# Substitutions in a minibinder against a chemotaxis signal transduction protein

The target is a chemotaxis signal transduction protein from Bacilli.

Target sequence: MSIEKAVVFLCGTEQYAVPVEQVVSIEKLERVTPIPHLPNYLLGFTRIRGELTPIIDFQTILYNRPTNTPTSKIIVLKTELINYGLVVADAKEIIDFEEGVLKQMGLVNYEKTKYFTAVANLEDRMISCIDPNILVHSLDGIREIIEYLHEMNQQENQTN

Starting binder sequence: KILVIIFRDADGKIVKKITSEGPAELIKQAIKYLKGKNPKRVKVFKELLKDVDEDDSLEELLDKLFEKIQNKGISFALFLYGIDIIEINQ

Backbone model:
């Protein structure tokens, strides 16, 4: 038996979840400055617990519509590739998925949807589960963001 | 090339399998199956049918489907739940 604990969040009108063990923190979205030449899903970088962190707009990824930033939350995620902040409309709930509630997705090889790993079908709601590792690996332009992050970190070290 | 669309129930059991050599016929048969069962899926598949080309690869077909779902603001996971689309090369 495997019980999966997850942070449930809202994007658009739909509910999504990420594994709680990958969540570093949930922060208020503060102003970030867009960086020219980087992908439109990147809102910018901000420093979270001393670490410069790319802030990624989940609504742009899902629906090609930018988020209204003043009321949004950031779920800070730990992944194998990089840590990043995922901007969501709200994130207040932690749920324990019981065994058998999570159902597998199809289209496992399609790049634009493979980060959806399961759907939880509860009595009054359906929740789409996301693997933050697969998500960040699937983003067009992620390598350029990582290189920009490394350059910013190197410039900071050199001026010190 | 042979295209297959598979519909599964909540337990993962196959409840419908549609096989066709062309994307348009595959989608037409999917629409026939979905009528009376899922109006949102029927609407999307009807829009997709207008844009498919007979020589579309599976990836090109999926890109078109993704765009139609995205434009309606629907969760891809919820829309594609229980649906699998595969290609078998001859």
């Amino acid at each position: 038996m495997s019980i999966e604990k997850a942070v449930v969040f809202l994007c658009g009108t739909e509910q999504y979840a990420v594994p709680v063990e990958q969540v570093v923190s949930i922060e208020k979205l503060e102003r970030v400055t867009p960086i020219p030449h980087l992908p439109n899903y990147l809102l910018g970088f901000t420093r979270i617990r001393g670490e410069l962190t790319p802030i990624i707009d989940f609504q742009t990824i899902l629906y090609n519509r930018p988020t209204n930033t003043p009321t949004s939350k950031i779920i800070v995620l730990k992944t194998e590739l990089i840590n990043y902040g995922l901007v969501v409309a709200d994130a207040k709930e932690i749920i324990d998925f019981e065994e058998g509630v999570l159902k597998q997705m199809g289209l496992v090889n399609y790049e634009k949807t493979k980060y959806f790993t399961a759907v939880a079908n509860l009595e009054d709601r359906m929740i789409s589960c996301i693997d933050p590792n697969i998500l960040v690996h699937s983003l067009d332009g992620i390598r350029e963001i990582i290189e920009y992050l490394h350059e910013m970190n190197q410039q900071e070290n050199q001026t010190n | 090339k042979i295209l297959v669309i598979i519909f599964r129930d909540a337990d993962g059991k196959i409840v419908k399998k549609i096989t066709s050599e062309g994307p348009a016929e595959l989608i037409k048969q999917a629409i026939k199956y979905l009528k009376g069962k899922n109006p949102k899926r029927v609407k999307v598949f009807k829009e997709l049918l207008k844009d498919v080309d007979e020589d579309d690869s599976l990836e090109e077909l999926l890109d078109k489907l993704f765009e139609k779902i995205q434009n309606k603001g629907i969760s891809f996971a919820l829309f594609l739940y229980g649906i699998d689309i595969i290609e078998i090369n001859q």

Every structure and every shift in binding described here comes from computation, not from measurement.

## p.Phe76His/p.Ala77Lys

What does p.Phe76His/p.Ala77Lys do in the binder's fourth helix, where Phe76 rests against target Leu62, Thr113 and Phe116, and Ala77 against target Met105 and Phe116?

Computed binding goes down, so the starting design remains the incumbent, the best so far. His76 still touches target Leu62 and hydrogen-bonds to its backbone, while Lys77 only grazes target Ser128. Neither holds on to target Phe116, suggesting that polar side chains suit this largely hydrophobic patch poorly.

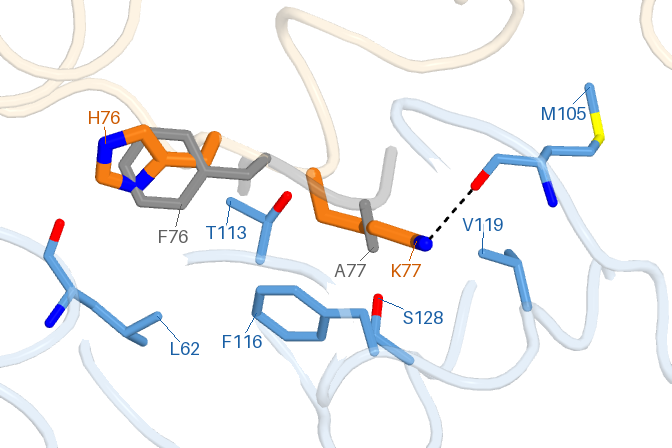
The p.Phe76His/p.Ala77Lys sites, with old side chains in gray, new ones in orange, and target residues including Leu62, Met105 and Phe116 in blue. Dashes in these pictures mark polar contacts in a single prediction; the text goes by what most predictions agree on, which may be fewer bonds.

## p.Phe66Asp/p.Ala77Tyr

Binder Phe66, in the third helix, lies against target Tyr110, Lys112 and Thr113. How does p.Phe66Asp/p.Ala77Tyr fare, changing both this ring and the alanine beside target Met105 and Phe116?

It scores far below the incumbent. No reliable binding pose emerges, so there are no new contacts to interpret. Trading a ring for a charge and crowding the alanine's site are both plausible causes.

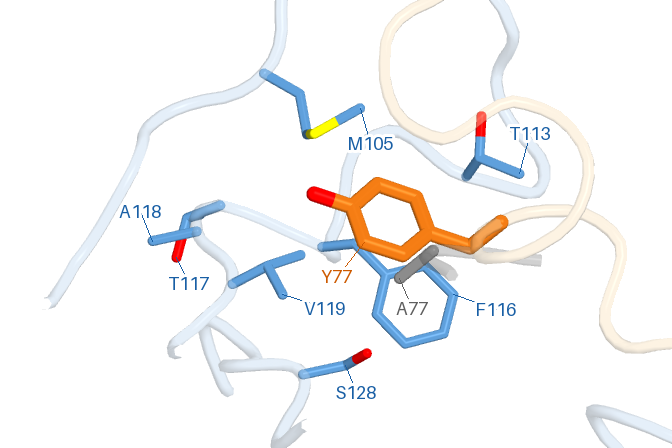
The p.Ala77Tyr site with target Met105, Phe116, Val119 and Ser128.

## p.Asp63Ile

What follows from p.Asp63Ile, which replaces a third-helix residue that hydrogen-bonds to target Tyr110 and forms a salt bridge with target Lys112?

Predicted affinity decreases. Ile63 leans on Tyr110, but its hydrocarbon side chain can make neither polar interaction, which probably accounts for the drop. Binder Leu62 also loses its backbone hydrogen bond to that tyrosine.

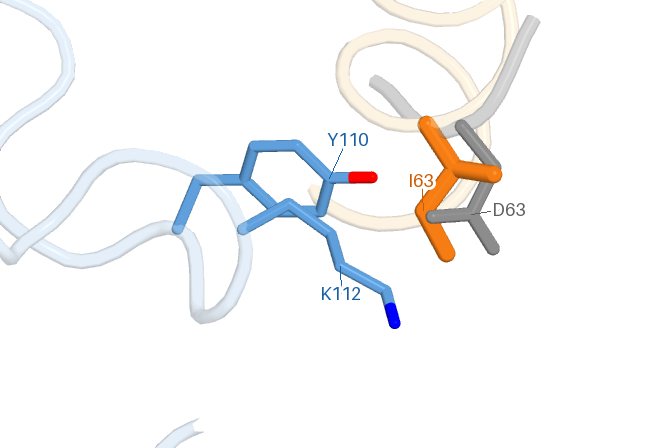
A close view of p.Asp63Ile beside target Tyr110 and Lys112.

## p.Gly73Val

Binder Gly73 sits in the loop between the third and fourth helices, just brushing target Tyr63. What is the effect of p.Gly73Val?

Computed binding goes down sharply, and the candidate cannot be placed on the target with confidence. Glycine allows backbone angles that branched valine resists, so the loop may need it for shape or simply for space.

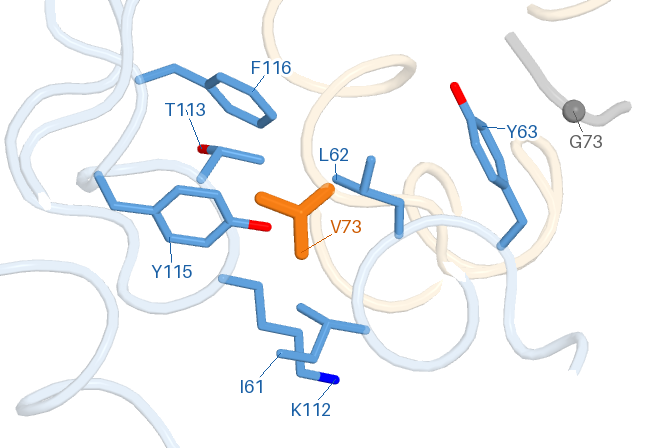
The p.Gly73Val candidate laid onto the incumbent's pose, with target Leu62, Tyr63 and Phe116.

## p.Phe66Trp/p.Tyr81Met

Binder Phe66 meets target Tyr110, Lys112 and Thr113, while Tyr81, in the fourth helix, meets target Lys103 and Val119. Where does p.Phe66Trp/p.Tyr81Met land?

This candidate scores below the incumbent. Trp66 keeps Tyr110 and Lys112 but loses Thr113, and Met81 touches target Val119 and Met126. Binder Phe76 also leaves target Leu62 and Phe116 for Leu107 and Tyr110. The larger ring may disturb nearby packing, although either substitution could be responsible.

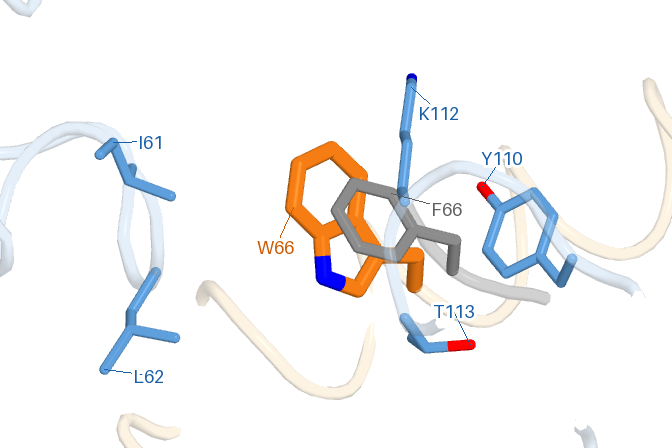
The p.Phe66Trp site among target Tyr110, Lys112 and Thr113.

## p.Ser75Thr/p.Phe76Tyr

What happens with p.Ser75Thr/p.Phe76Tyr? The binder's loop residue Ser75 touches target Glu14 and hydrogen-bonds to target Ser128, and Phe76 contacts target Leu62, Thr113 and Phe116.

The pair decreases predicted affinity. Thr75 stays against Glu14 without the Ser128 bond. Tyr76 gains a hydrogen bond to the backbone of target Leu62 but gives up Thr113. The new bond apparently does not repay what is lost.

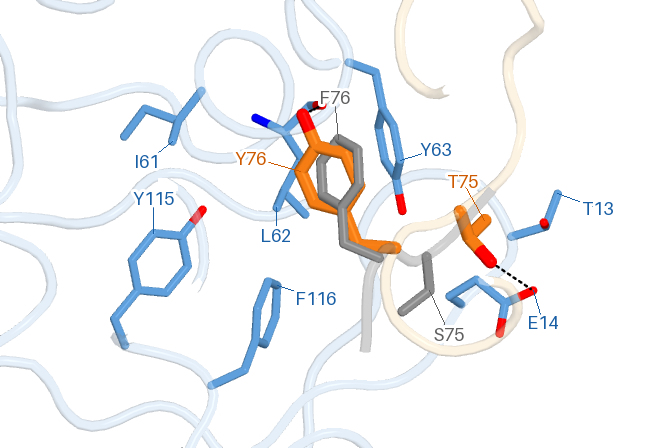
A close view of p.Ser75Thr/p.Phe76Tyr with target Glu14, Leu62 and Phe116.

## p.Asp63Phe/p.Ile85Trp

How does the binder respond to p.Asp63Phe/p.Ile85Trp, given that Asp63 bonds to target Tyr110 and Lys112, and Ile85, in the third strand, touches target Leu107?

Predicted affinity decreases steeply, with no dependable model of the complex. Phenylalanine removes the aspartate's polar interactions, as isoleucine does, and the bulky tryptophan may add to the cost.

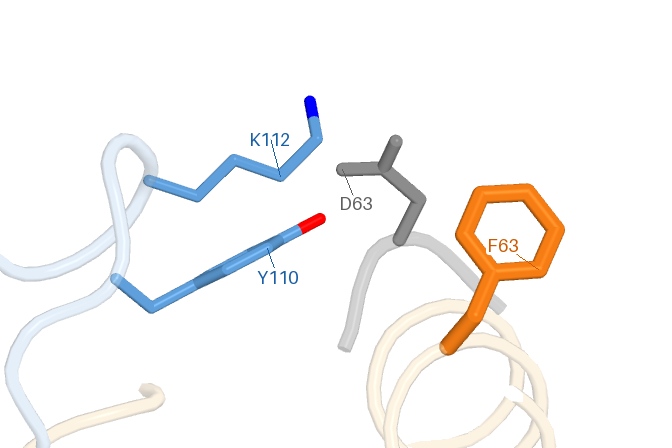
The p.Asp63Phe site with target Tyr110 and Lys112.

## p.Phe66Glu

What does p.Phe66Glu do alone, putting an acid where the binder's ring meets target Tyr110, Lys112 and Thr113?

The candidate scores far below the incumbent, and its pose is uncertain. Although glutamate could in principle pair with Lys112, this site seems to need a broad nonpolar surface more than an opposite charge.

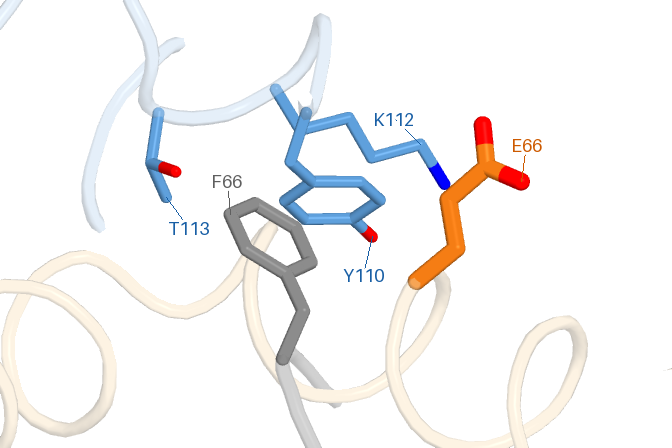
The p.Phe66Glu candidate overlaid on the incumbent's pose, beside target Tyr110, Lys112 and Thr113.

## p.Phe66Ile/p.Ala77Pro

What comes of p.Phe66Ile/p.Ala77Pro, which replaces the ring facing target Tyr110, Lys112 and Thr113 and the alanine facing target Met105 and Phe116?

Computed binding goes down. Ile66 retains Tyr110 and Thr113 but not Lys112, while Pro77 sits against target Phe116 and Ser128. Binder Leu62 loses its backbone bond to target Tyr110. Isoleucine may cover the site less fully, and proline may strain the helix.

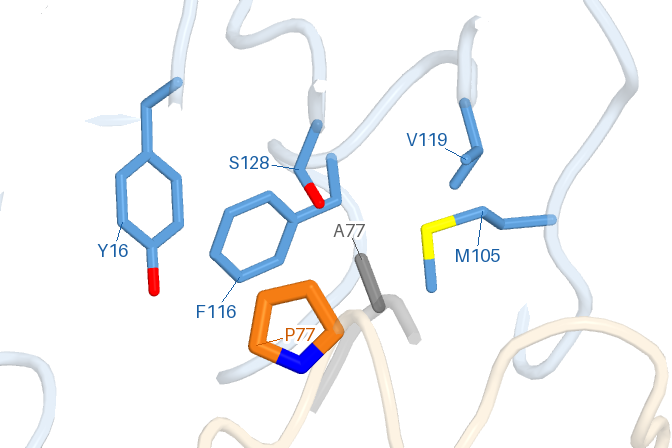
The p.Ala77Pro site with target Met105, Phe116 and Ser128.

## p.Tyr81Asp

Binder Tyr81 lies along target Lys103 and Val119. How does p.Tyr81Asp compare?

It scores below the incumbent and yields no trustworthy pose. A short, charged aspartate probably cannot replace the ring's packing against valine and the hydrocarbon stem of lysine.

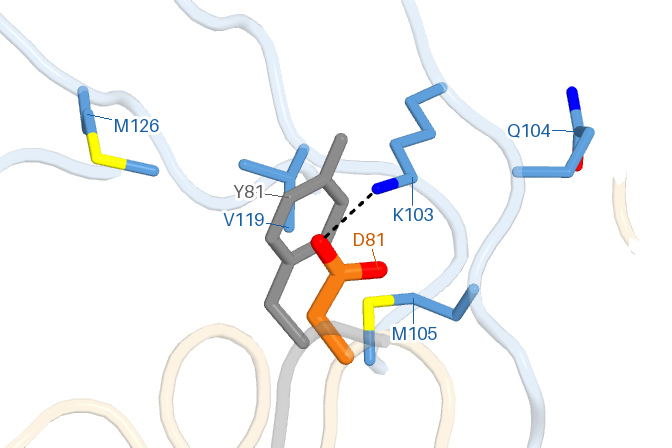
A close view of p.Tyr81Asp with target Lys103, Val119 and Met126.

## p.Gln70Leu/p.Ile74Leu

Gln70, in the binder's third helix, hydrogen-bonds to the backbone of target Leu62 and rests on target Tyr63, which binder loop residue Ile74 only skims. What does p.Gln70Leu/p.Ile74Leu change?

Predicted affinity decreases. Leu70 keeps the Tyr63 contact, and Leu74 has no consistent partner. A leucine side chain cannot hydrogen-bond, making the loss of glutamine's bond a likely cause.

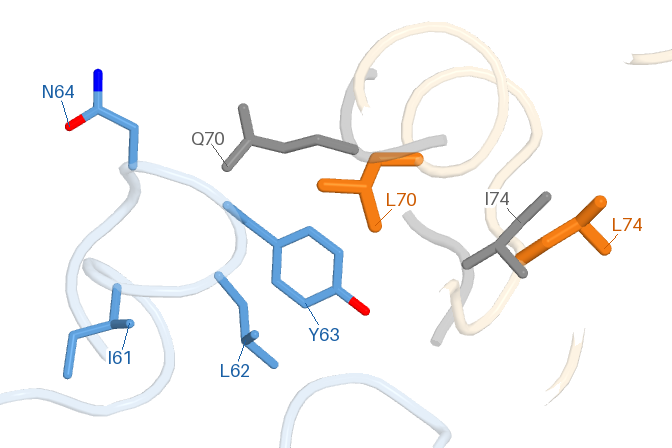
The p.Gln70Leu/p.Ile74Leu sites with target Leu62, Tyr63 and Asn64.

## p.Ile74Leu

And what of p.Ile74Leu by itself, at the loop position that skims target Tyr63?

Computed binding goes up, and this candidate becomes the incumbent. Leu74 touches target Glu14 and Tyr63 only lightly, so its own contacts do not explain the gain. Repacking elsewhere may: binder Leu62 moves from target Leu107 to Val108, and binder Ser75 reaches target Tyr16. The result also points to p.Gln70Leu as the liability in the previous pair.

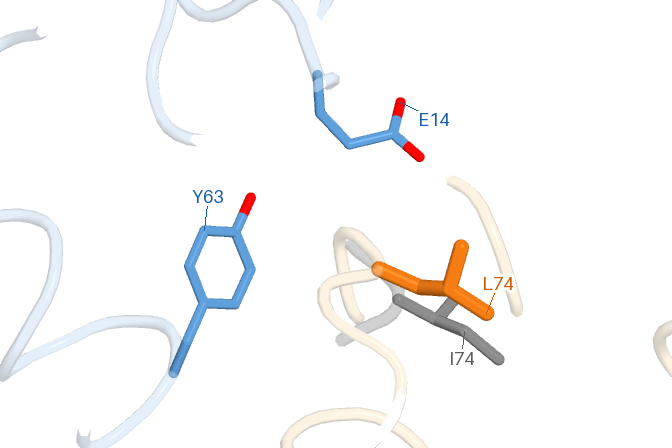
A close view of p.Ile74Leu near target Glu14 and Tyr63.

## p.Ser75Leu/p.Gly82Pro

In the new incumbent, Ser75 touches target Tyr16 and hydrogen-bonds to target Ser128, while Gly82, in the fourth helix, grazes target Met105 and Gly106. How does p.Ser75Leu/p.Gly82Pro turn out?

There is a large decrease in predicted affinity. The binder shifts, with Leu75 against target Leu62, Tyr63 and Phe116, and Pro82 against target Met105. Leucine may pull the loop toward the hydrophobic patch, or proline may distort the helix.

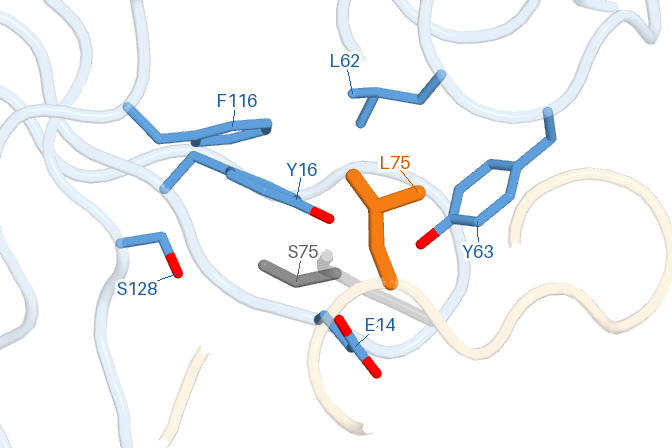
The p.Ser75Leu site with target Tyr16, Leu62, Tyr63, Phe116 and Ser128.

## p.Asp63Tyr/p.Gly82Val

What results from p.Asp63Tyr/p.Gly82Val, replacing the aspartate bonded to target Tyr110 and Lys112 and the glycine near target Met105 and Gly106?

The candidate scores far below the incumbent, and no convincing pose is found. This fits the other replacements of Asp63, though valine, a poor helix former, could contribute.

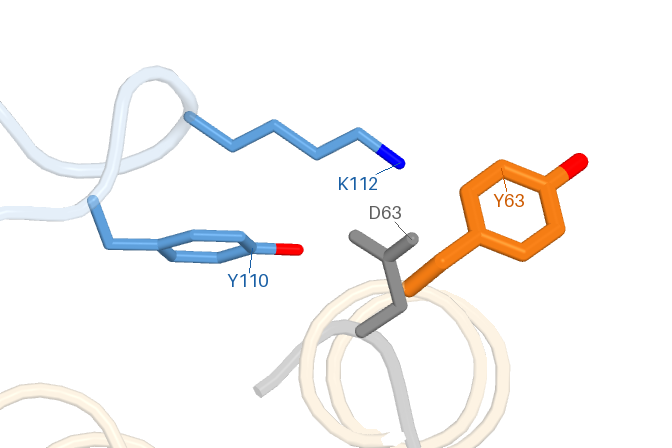
The p.Asp63Tyr site, with the candidate laid onto the incumbent's pose beside target Tyr110 and Lys112.

## p.Ala10Asn/p.Leu80Phe

Binder Ala10, in a loop, just reaches target Met105, and Leu80, in the fourth helix, rests on target Val108. What does p.Ala10Asn/p.Leu80Phe do?

Predicted affinity increases, and both substitutions join p.Ile74Leu in the incumbent. Asn10 hydrogen-bonds to target Asn121, and Phe80 covers target Gly106 as well as Val108. The new bond, the wider packing or both seem to outweigh the loss of the salt bridge between binder Asp63 and target Lys112.

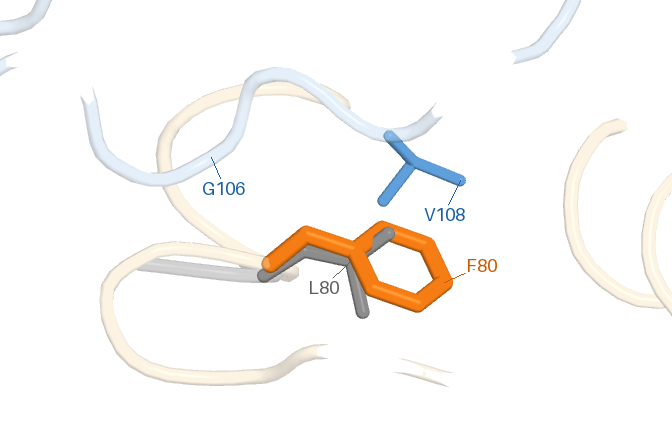
A close view of p.Leu80Phe with target Gly106 and Val108.

## p.Gly82His/p.Asp84Gly

How does p.Gly82His/p.Asp84Gly fare, when binder Gly82 only brushes target Met105 and Gly106, and Asp84, in the third strand, now has no stable target contact?

It scores above the incumbent, and both substitutions are kept. His82 makes slight contact with target Met126, as does Gly84 with target Val108. The pose shifts: binder Arg8 hydrogen-bonds to the backbone of target Gln104 and Asn10 settles against target Met126, while Ser75 lets go of target Tyr16 and Ser128. The benefit may come from this repositioning, and cannot be assigned to either substitution alone.

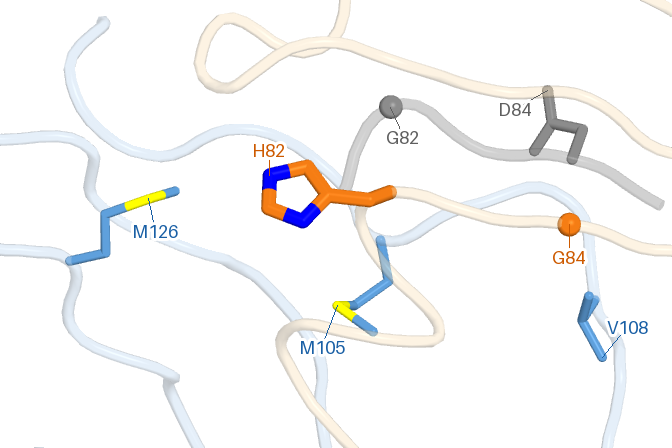
The p.Gly82His/p.Asp84Gly sites with target Met105, Val108 and Met126.

## p.Ala10Asn/p.Ile74Leu/p.Leu80Phe/p.Gly82His/p.Asp84Gly

The best design overall carries these five substitutions. It scores far above the starting binder, and its interface is predicted with confidence.

Final binder sequence: KILVIIFRDNDGKIVKKITSEGPAELIKQAIKYLKGKNPKRVKVFKELLKDVDEDDSLEELLDKLFEKIQNKGLSFALFFYHIGIIEINQ

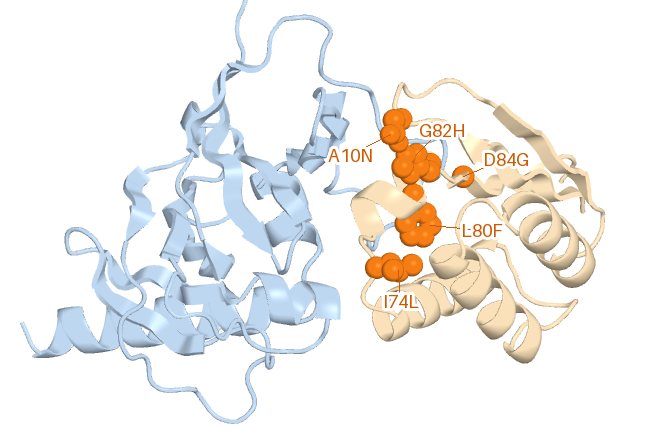
The whole final complex, with the target in pale blue, the binder in pale orange and side chains that differ from the start as orange spheres.

What does this target want from a binder? The predictions favor a hydrophobic face built on the third and fourth helices. Binder Phe66 covers target Tyr110, Lys112 and Thr113, Phe76 meets target Leu62 and Tyr63, and a small Ala77 fits against target Phe116. Binder Leu78 and the aromatic Tyr81 cover target Val119 and Met126, while Phe80 ends up against target Tyr110 and Thr113.

Around that face, they favor polar side chains with specific partners: binder Asp63 for target Tyr110 and Lys112, and Gln70 for the backbone of target Leu62. The binder's connecting loop does best with glycine at 73 and leucine at 74. Asn10 with Phe80, and His82 with Gly84, are supported only as pairs.

The predictions disfavor acids at binder positions 66 and 81, hydrophobic replacements for Asp63 or Gln70, and valine at 73. Changes at 75 to 77 and prolines in the fourth helix also look best avoided, though that evidence comes entirely from paired substitutions.